Reading a nanobody interface on a helix-turn-helix transcriptional regulator from Microbacterium

Target, a helix-turn-helix transcriptional regulator from Microbacterium: MRRAIAHIEAHAKEPLTLEDIAVASGISSRGLQHAFRRALDTTPMEYLRLVRVVGAHEALRAGVPVSVAEVARRWGFSSASRFARYHRDHYGRNPAQVARMF

Starting nanobody, numbered sequentially along the chain shown: EVQLQASGGGLVQAGGSLRLSCAASGRISENSITAWFRQAPGKEREFVTAIMWILGDTSYTDSVKGRFTISRDNAKNTVYLEMNSLKPEDTAVYYCATLRSFSLKGTVRENSYDYWGQGTQVTVSS

In silico complex, binder last:
């Protein structure tokens, strides 16, 4: 469980599959899914998305000299609109609102 | 079941600093959020700040951004609120509360929280 969390956090900007995380953790994909459900009431891939949303949000807050779309791409989102949806679902605000604040 | 103990309140002059603590007894799940709320005399309780236990992700109400810092110490099962540049408007009873969630959305609503600590008084004199 701890190895899976650490692996997701270390590799969030890279392509990362459930199987990659399971191999890094030394357990099966099914065992990994069960461990995340029991400990955190979530899935490994949902946790990866959370790590990505949080990381991208912090980059916007810090005032990086790149667009929201570029920040989203750097954190592994396929599009700015998908990132904006997940960011809004987590923070209650659009990414542009956060970027203008800093 | 979780019991929360807020402490560290007191009287401080404007411009001063204060550190509040919210110690939890019992098991806090890593998918929990701890928040600070405050209630000034005659006003409704309002959200101040929140922190996620697992990632340390934070949210602040606009009036405290840049002045207040929330943090956690997982080993001590404790959340801290560092309050700097205090203003008379910050005078209130401060409460900590916890809920199980992975989302900071909706954390501003007091009805979302499962457990509440008793308040600690902060008074900022002019």
């Amino acid at each position: 469980m701890r190895r899976a969390i650490a692996h997701i956090e270390a590799h969030a900007k890279e392509p990362l599959t459930l199987e990659d995380i399971a191999v890094a953790s030394g357990i099966s994909s099914r065992g990994l899914q069960h461990a995340f459900r029991r400990a955190l009431d979530t899935t490994p891939m949902e946790y990866l998305r959370l790590v990505r949303v949080v990381g991208a949000h912090e980059a916007l807050r810090a005032g990086v000299p790149v667009s929201v779309a570029e920040v989203a791409r750097r954190w592994g989102f396929s599009s700015a609109s998908r990132f904006a949806r997940y960011h809004r679902d987590h923070y209650g605000r659009n990414p542009a609102q956060v970027a203008r604040m800093f | 079941e979780v019991q929360l103990q807020a402490s560290g309140g007191g009287l401080v002059q404007a411009g001063g600093s204060l550190r509040l603590s919210c110690a939890a007894s019992g098991r806090i799940s890593e998918n929990s959020i701890t928040a600070w709320f405050r209630q000034a005399p005659g006003k409704e309780r309002e959200f101040v700040t929140a922190i996620m236990w697992i990632l340390g992700d934070t949210s602040y109400t606009d009036s405290v951004k840049g002045r207040f810092t929330i943090s956690r110490d997982n080993a001590k099962n404790t959340v801290y609120l560092e309050m700097n540049s205090l203003k008379p408007e910050d005078t209130a009873v401060y409460y900590c509360a916890t809920l199980r969630s992975f989302s900071l959305k909706g954390t501003v609503r007091e009805n979302s929280y499962d457990y509440w600590g008793q308040g600690t008084q902060v008074t900022v004199s002019s």

Every structure and every binding effect described here is computed; none has been measured.

What happens when CDR2 takes isoleucine 54 to leucine while CDR3 takes phenylalanine 102 to valine? This mutant comes out far behind the start in the prediction, so the start remains the running best. Ile54 rests against the target's Leu40 and Tyr47, and Phe102 covers its Leu40, Thr42 and Leu50. The mutant gets no trustworthy placement, so its own contacts are unknown. Valine is much smaller than phenylalanine, which may leave part of that surface uncovered, though the two edits cannot be separated.

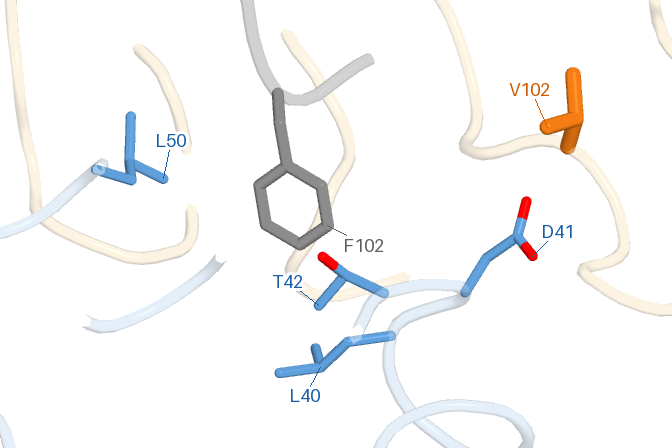
Phenylalanine 102 to valine beside the target's Leu40, Asp41, Thr42 and Leu50, laid onto the earlier pose; old side chain gray, new one orange, target residues blue. The close-ups each come from a single predicted structure, whose polar contacts are dashed; a bond that most other predictions lack is treated as absent in the text.

Can the start absorb four edits: asparagine 31 to arginine in CDR1, isoleucine 54 to alanine and leucine 55 to phenylalanine in CDR2, and phenylalanine 102 to tyrosine in CDR3? Predicted binding is sharply reduced, and the running best stands. Asn31 hydrogen-bonds to the backbone of the target's Leu40, while Leu55 nestles among Glu9, Leu50, Val51 and Val54. No reliable pose shows what replaces these contacts. Alanine 54 probably offers too little nonpolar surface for Leu40 and Tyr47, but the loss is shared by four edits.

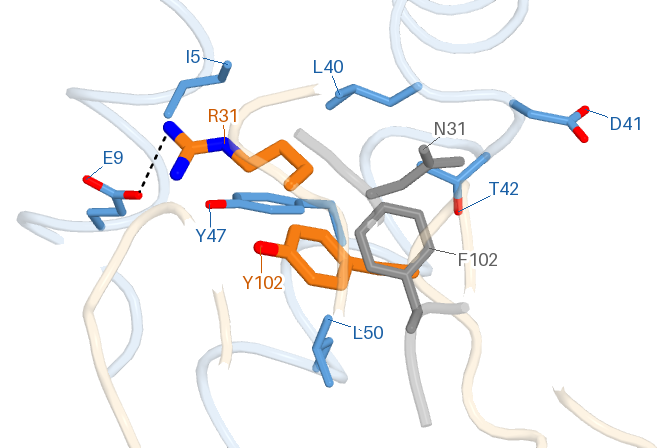
Phenylalanine 102 to tyrosine and asparagine 31 to arginine, with target residues including Leu40, Asp41, Thr42 and Leu50.

Suppose instead that two CDR3 residues change in the start, phenylalanine 102 to leucine and glycine 106 to glutamate. How does the mutant fare? It is expected to be a far stronger binder, and both edits carry forward into the running best. Leu102 still meets the target's Thr42 and Leu50 and keeps its backbone hydrogen bond to His90, but gives up Leu40. Position 106 has no steady target contact before or after. The contacts therefore don't explain the size of the gain, nor how the two edits share it.

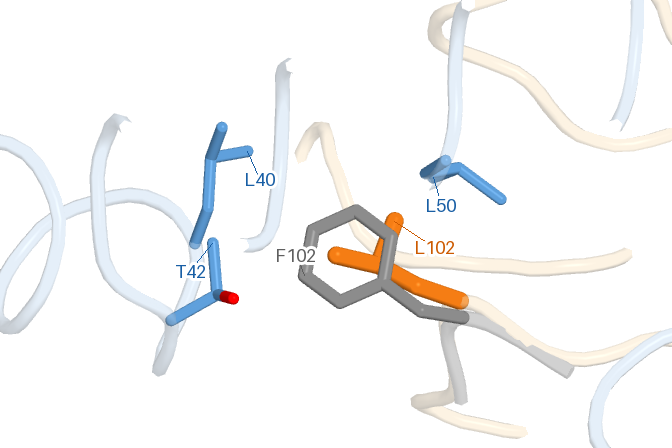
Phenylalanine 102 to leucine beside the target's Leu40, Thr42 and Leu50.

Does the running best gain from methionine 52 to leucine in CDR2 with lysine 105 to arginine in CDR3? Predicted binding is about unchanged, and neither edit is kept. Met52 touches the target's His90, whereas Leu52 only grazes Leu50. Arg105 adds a salt bridge to Asp89, as opposite charges allow, and keeps its backbone hydrogen bond to His90. Meanwhile Leu102 loses its own backbone hydrogen bond to His90, so gains and losses may roughly cancel.

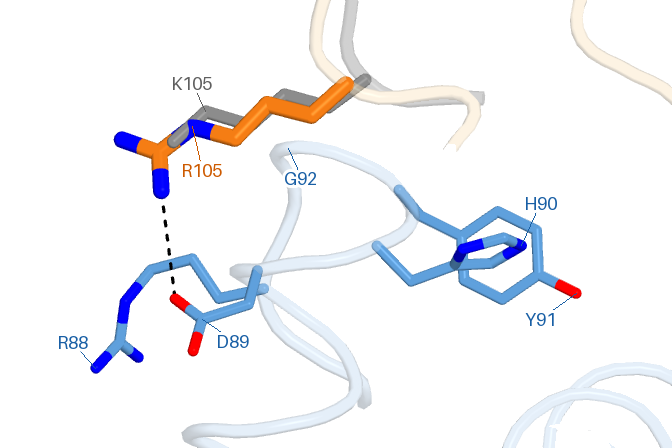
Lysine 105 to arginine, with the target's Arg88, Asp89, His90, Tyr91 and Gly92.

What if the running best takes asparagine 31 to serine, isoleucine 54 to valine, leucine 104 to glutamate and lysine 105 to tyrosine, across all three CDRs? The mutant falls far behind in the prediction, leaving the running best as it was. Leu104 lies against the target's His90 and Tyr91, and Lys105 against Asp89. The new arrangement cannot be modelled with confidence. One likely problem is glutamate 104, which swaps a nonpolar side chain for a charged one, but no edit is tested alone.

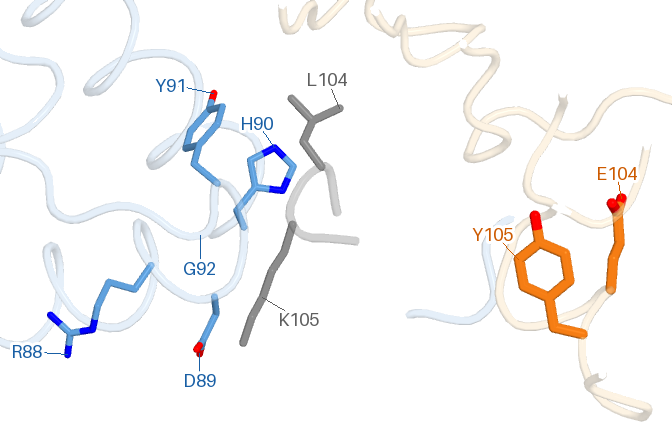
Lysine 105 to tyrosine and leucine 104 to glutamate, laid onto the earlier pose near the target's Asp89, His90 and Tyr91.

Would a smaller set do better, with isoleucine 54 to leucine in CDR2 and leucine 104 to threonine in CDR3? No: this mutant is expected to be a much weaker binder, and the running best holds. Ile54 contacts the target's Leu40 and Tyr47; Leu104 contacts His90 and Tyr91. Threonine is smaller and more polar than leucine, which plausibly weakens the second contact. With no dependable pose, leucine 54 may be equally to blame.

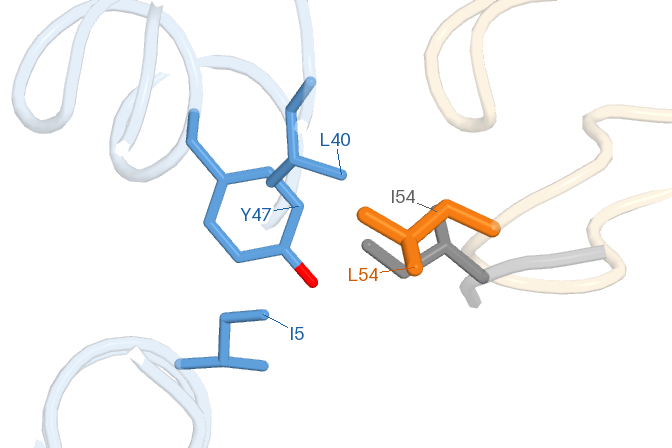
Isoleucine 54 to leucine beside the target's Ile5, Leu40 and Tyr47.

Three CDR2 edits, methionine 52 to serine, isoleucine 54 to tyrosine and aspartate 57 to valine, join lysine 105 to asparagine in CDR3: is the running best improved? Its predicted binding drops steeply, and all four edits are dropped. Asp57 hydrogen-bonds to the target's His90 and Tyr91, although it also sits near the like charge of Glu58. Valine removes that clash but cannot make side-chain hydrogen bonds, a plausible cost among several. The mutant's actual contacts remain unresolved.

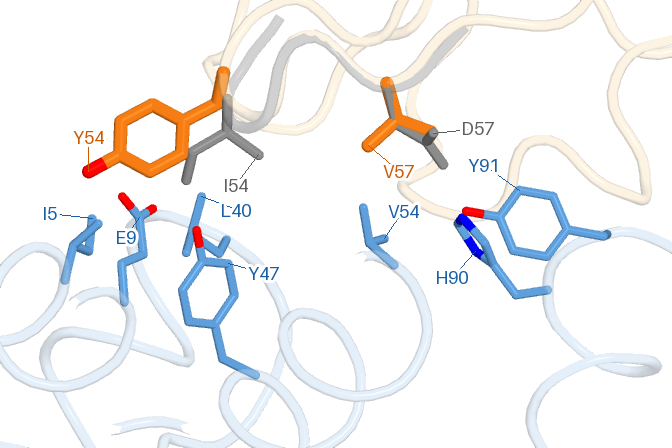
Aspartate 57 to valine and isoleucine 54 to tyrosine, laid onto the earlier pose near target residues including Leu40, Tyr47, Val54 and His90.

Do larger rings help, with asparagine 31 to tyrosine, leucine 55 to phenylalanine, leucine 102 to tryptophan and serine 103 to histidine? In the prediction the mutant lands well behind the running best, which is unchanged. Leu102 fits against the target's Thr42 and Leu50, and Ser103 hydrogen-bonds to the backbone of Asp89. All four replacements are bulkier, so crowding is a reasonable inference, but the model settles on no convincing pose to confirm it.

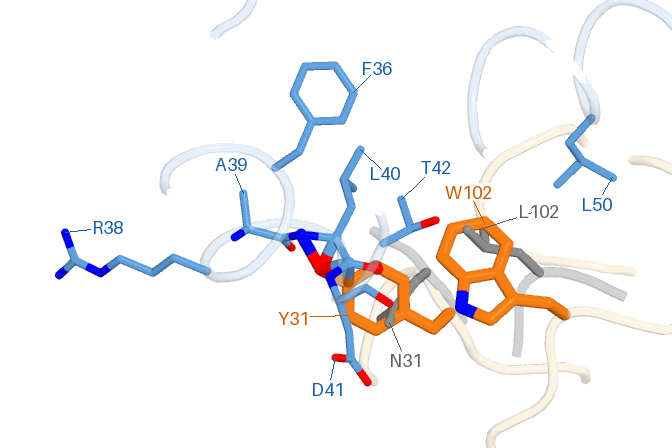
Leucine 102 to tryptophan and asparagine 31 to tyrosine, with target residues including Leu40, Asp41, Thr42 and Leu50.

How does the running best respond to methionine 52 to serine, isoleucine 54 to phenylalanine and aspartate 57 to leucine in CDR2, plus leucine 104 to serine in CDR3? It becomes a far weaker binder by prediction, so nothing is carried forward. Met52 and Leu104 both touch the target's His90, and serine offers each contact a smaller, more polar side chain. That may contribute, but the pose is uncertain and the edits at 54 and 57 are confounded with it.

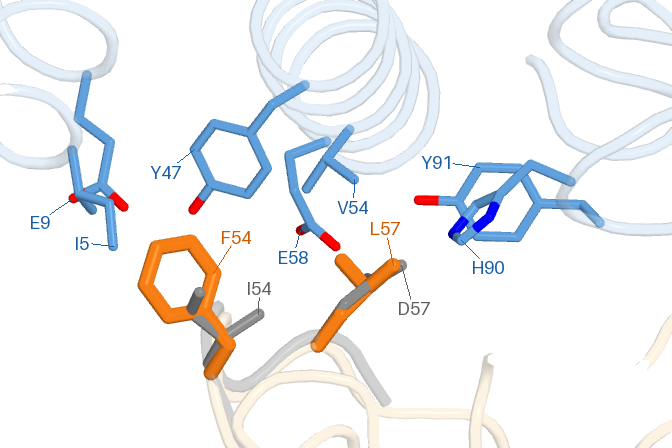
Aspartate 57 to leucine and isoleucine 54 to phenylalanine, laid onto the earlier pose near target residues including Tyr47, Val54, His90 and Tyr91.

Is branching the key, with isoleucine 54 to threonine in CDR2 and leucine 104 to isoleucine in CDR3? Predicted binding is again greatly reduced, and the running best survives. Threonine keeps a branched shape but brings a hydroxyl to the nonpolar contact with the target's Leu40 and Tyr47, a likely penalty. Isoleucine 104 stays nonpolar, yet its part in the loss cannot be judged without a solid pose.

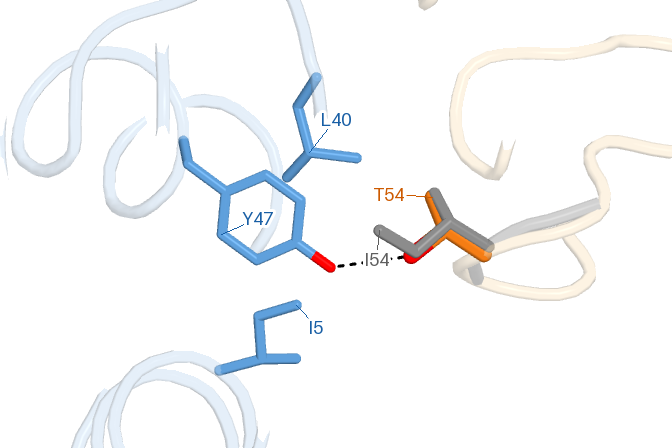
Isoleucine 54 to threonine beside the target's Ile5, Leu40 and Tyr47.

Now leucine 55 to alanine, aspartate 57 to isoleucine, leucine 102 to phenylalanine and leucine 104 to valine enter the running best together. Does it tolerate them? The mutant is expected to bind much less strongly, and none of the edits stays. Leu55 touches the target's Glu9, Tyr47, Leu50 and Val51, a broad contact that small alanine probably cannot fill. Phenylalanine 102 restores the starting residue, but this mixture cannot isolate its effect, and no firm pose emerges.

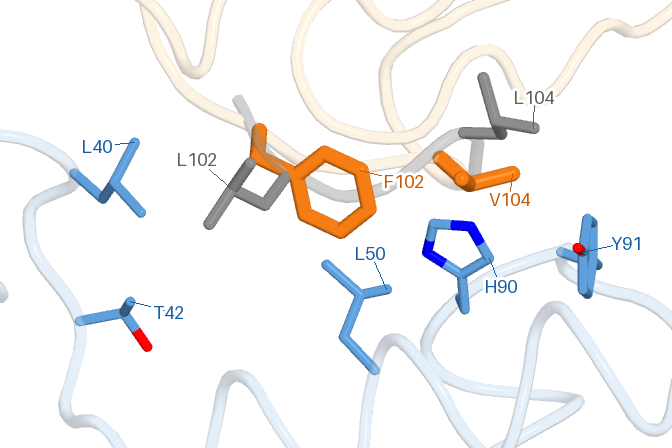
Leucine 102 to phenylalanine and leucine 104 to valine, laid onto the earlier pose near the target's Leu40, Thr42, Leu50, His90 and Tyr91.

Can two CDR2 neighbors stay nonpolar but change shape, isoleucine 54 to phenylalanine and leucine 55 to isoleucine? The prediction puts this mutant far behind, and the running best remains. Both edits preserve nonpolar character where the binder meets the target's Leu40, Tyr47, Leu50 and Val51. Side-chain shape therefore seems to matter as well as polarity, though the model offers no sure placement and the edits arrive as a pair.

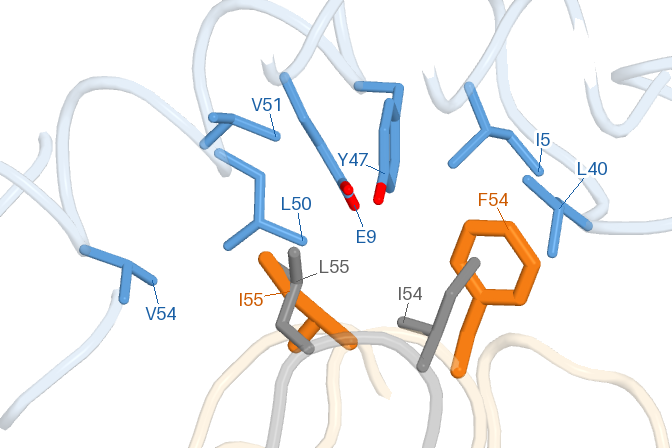
Leucine 55 to isoleucine and isoleucine 54 to phenylalanine, with target residues including Leu40, Tyr47, Leu50 and Val51.

What if methionine 52 to leucine and lysine 105 to arginine return, now with aspartate 57 to serine and threonine 107 to alanine? This time the mutant comes out ahead, and all four edits join the running best. Arg105 again pairs with the target's Asp89 and also touches Gly92. Ser57 keeps only Val54, losing the hydrogen bonds to His90 and Tyr91 but also the like charge near Glu58. Since the pair at 52 and 105 alone changes little, the gain seems to depend on the additions; relief of that repulsion is one possible reason. Residue 107 has no steady target contact.

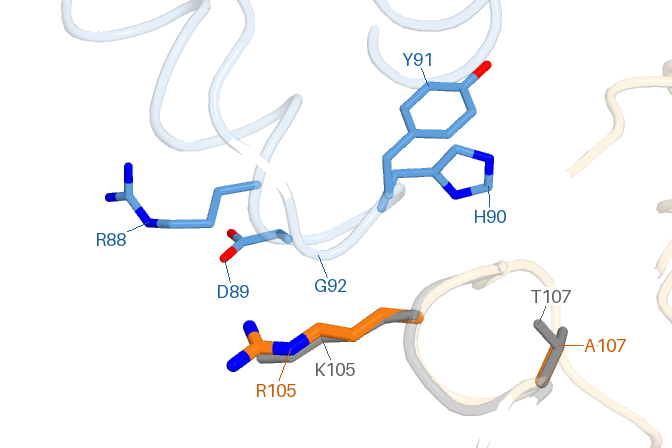
Lysine 105 to arginine and threonine 107 to alanine, with the target's Arg88, Asp89, His90, Tyr91 and Gly92.

Does the running best accept asparagine 31 to glutamine, leucine 55 to isoleucine, leucine 102 to lysine and arginine 105 to aspartate? Predicted binding falls heavily, and the edits are set aside. Here the new contacts are visible. Gln31 still hydrogen-bonds to the target's backbone, at Leu40 and Asp41, and Ile55 still meets Leu50 and Val51. But Lys102 leaves Thr42 and Leu50, merely brushing His90, and Asp105 loses the salt bridge to Asp89. A new salt bridge from the binder's Arg100 to the target's Asp41 evidently doesn't compensate. Placing negative charge near Asp89 is a likely fault, though not a proven sole cause.

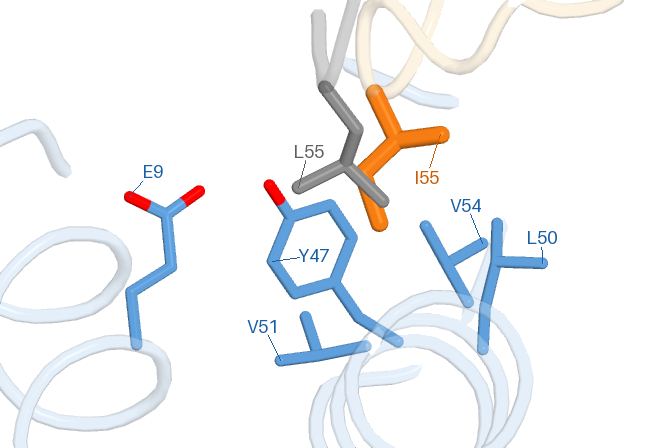
Leucine 55 to isoleucine beside the target's Glu9, Tyr47, Leu50, Val51 and Val54.

How about isoleucine 54 to aspartate in CDR2 with serine 103 to valine in CDR3? The mutant is predicted to bind far more weakly, so the running best is kept. Aspartate puts a charge where Ile54 met the target's Leu40 and Tyr47, and valine cannot supply the side-chain hydrogen bond that Ser103 makes to the backbone of Asp89. Either change could plausibly hurt; without a confident pose, their shares stay unknown.

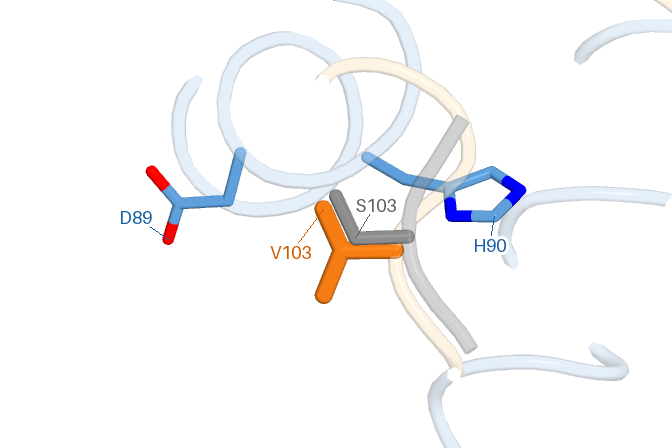
Serine 103 to valine, laid onto the earlier pose beside the target's Asp89 and His90.

Can edits away from the target matter, such as leucine 99 to tyrosine and aspartate 114 to serine, both in CDR3? Yes, in the prediction: binding is improved, and both edits enter the running best. Neither position has a steady target contact before or after. Elsewhere, Ser57 gains a hydrogen bond to the target's His90, while Arg105 loses its touch on Gly92. These small shifts don't clearly explain the result.

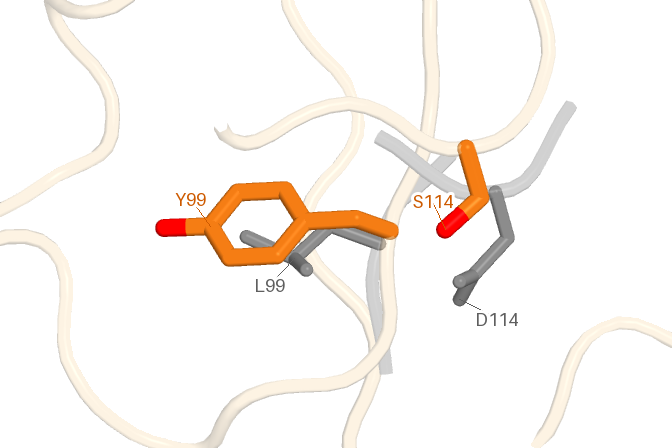
Leucine 99 to tyrosine and aspartate 114 to serine, with no target residue close enough to be drawn.

Finally, what do leucine 52 to arginine in CDR2 and leucine 102 to alanine in CDR3 do to the running best? They leave it a much weaker binder by prediction, and neither is adopted. Leu52 only grazes the target's Leu50 and His90, whereas Leu102 makes fuller contact with Thr42 and Leu50. Alanine probably gives up much of that nonpolar surface, but arginine may also contribute, and the pose is too unsure to decide.

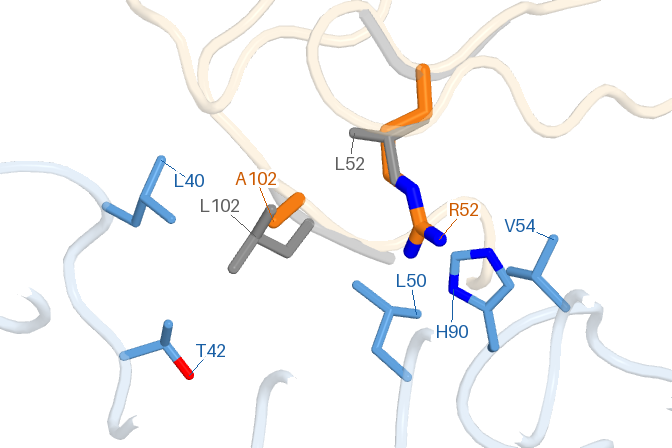
Leucine 102 to alanine and leucine 52 to arginine, laid onto the earlier pose near the target's Leu40, Thr42, Leu50, Val54 and His90.

The overall best is therefore the running best with leucine 52, serine 57, tyrosine 99, leucine 102, arginine 105, glutamate 106, alanine 107 and serine 114. It is predicted to bind far more strongly than the start: EVQLQASGGGLVQAGGSLRLSCAASGRISENSITAWFRQAPGKEREFVTAILWILGSTSYTDSVKGRFTISRDNAKNTVYLEMNSLKPEDTAVYYCATYRSLSLREAVRENSYSYWGQGTQVTVSS

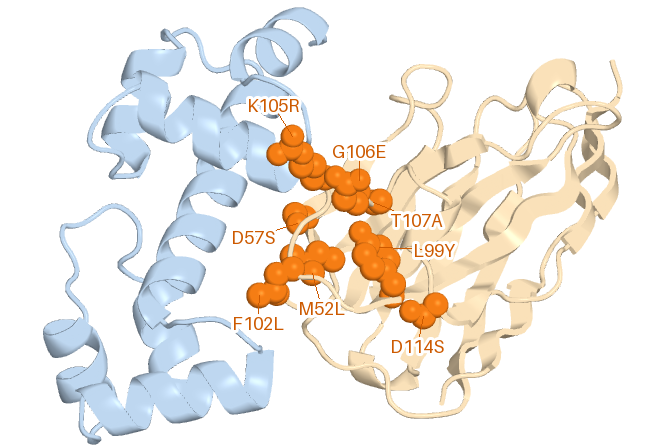
The whole final complex, target pale blue and binder pale orange, with side chains that differ from the start as orange spheres.

What does this target want from a binder? The predictions favor nonpolar side chains of particular shape at 54, 55 and 102, facing the target's Leu40, Tyr47, Leu50 and Val51. Every mutant that replaces Ile54 or Leu55 falls far behind, even with other nonpolar residues, but always alongside other edits. At 102, leucine is the favored choice; valine, alanine, lysine and the aromatic replacements all appear in losing mixtures.

Around the target's Asp89, His90 and Tyr91, the predictions favor leucine at 104, serine at 103 and a positive charge at 105, where arginine can pair with Asp89. Aspartate at 105 is best avoided. At 57, small polar serine belongs to an improved mutant, while valine, leucine and isoleucine occur only in losing ones. Asn31, with its hydrogen bond to the backbone of Leu40, is also worth keeping, although no edit there is isolated. Position 52 accepts leucine, while serine and arginine there come only with losses. Asp62, which forms a salt bridge with the target's Arg93, is never varied, so its importance remains untested. Lastly, the gain from the edits at 99 and 114 suggests that positions away from the interface deserve attention too, even when contacts cannot say why.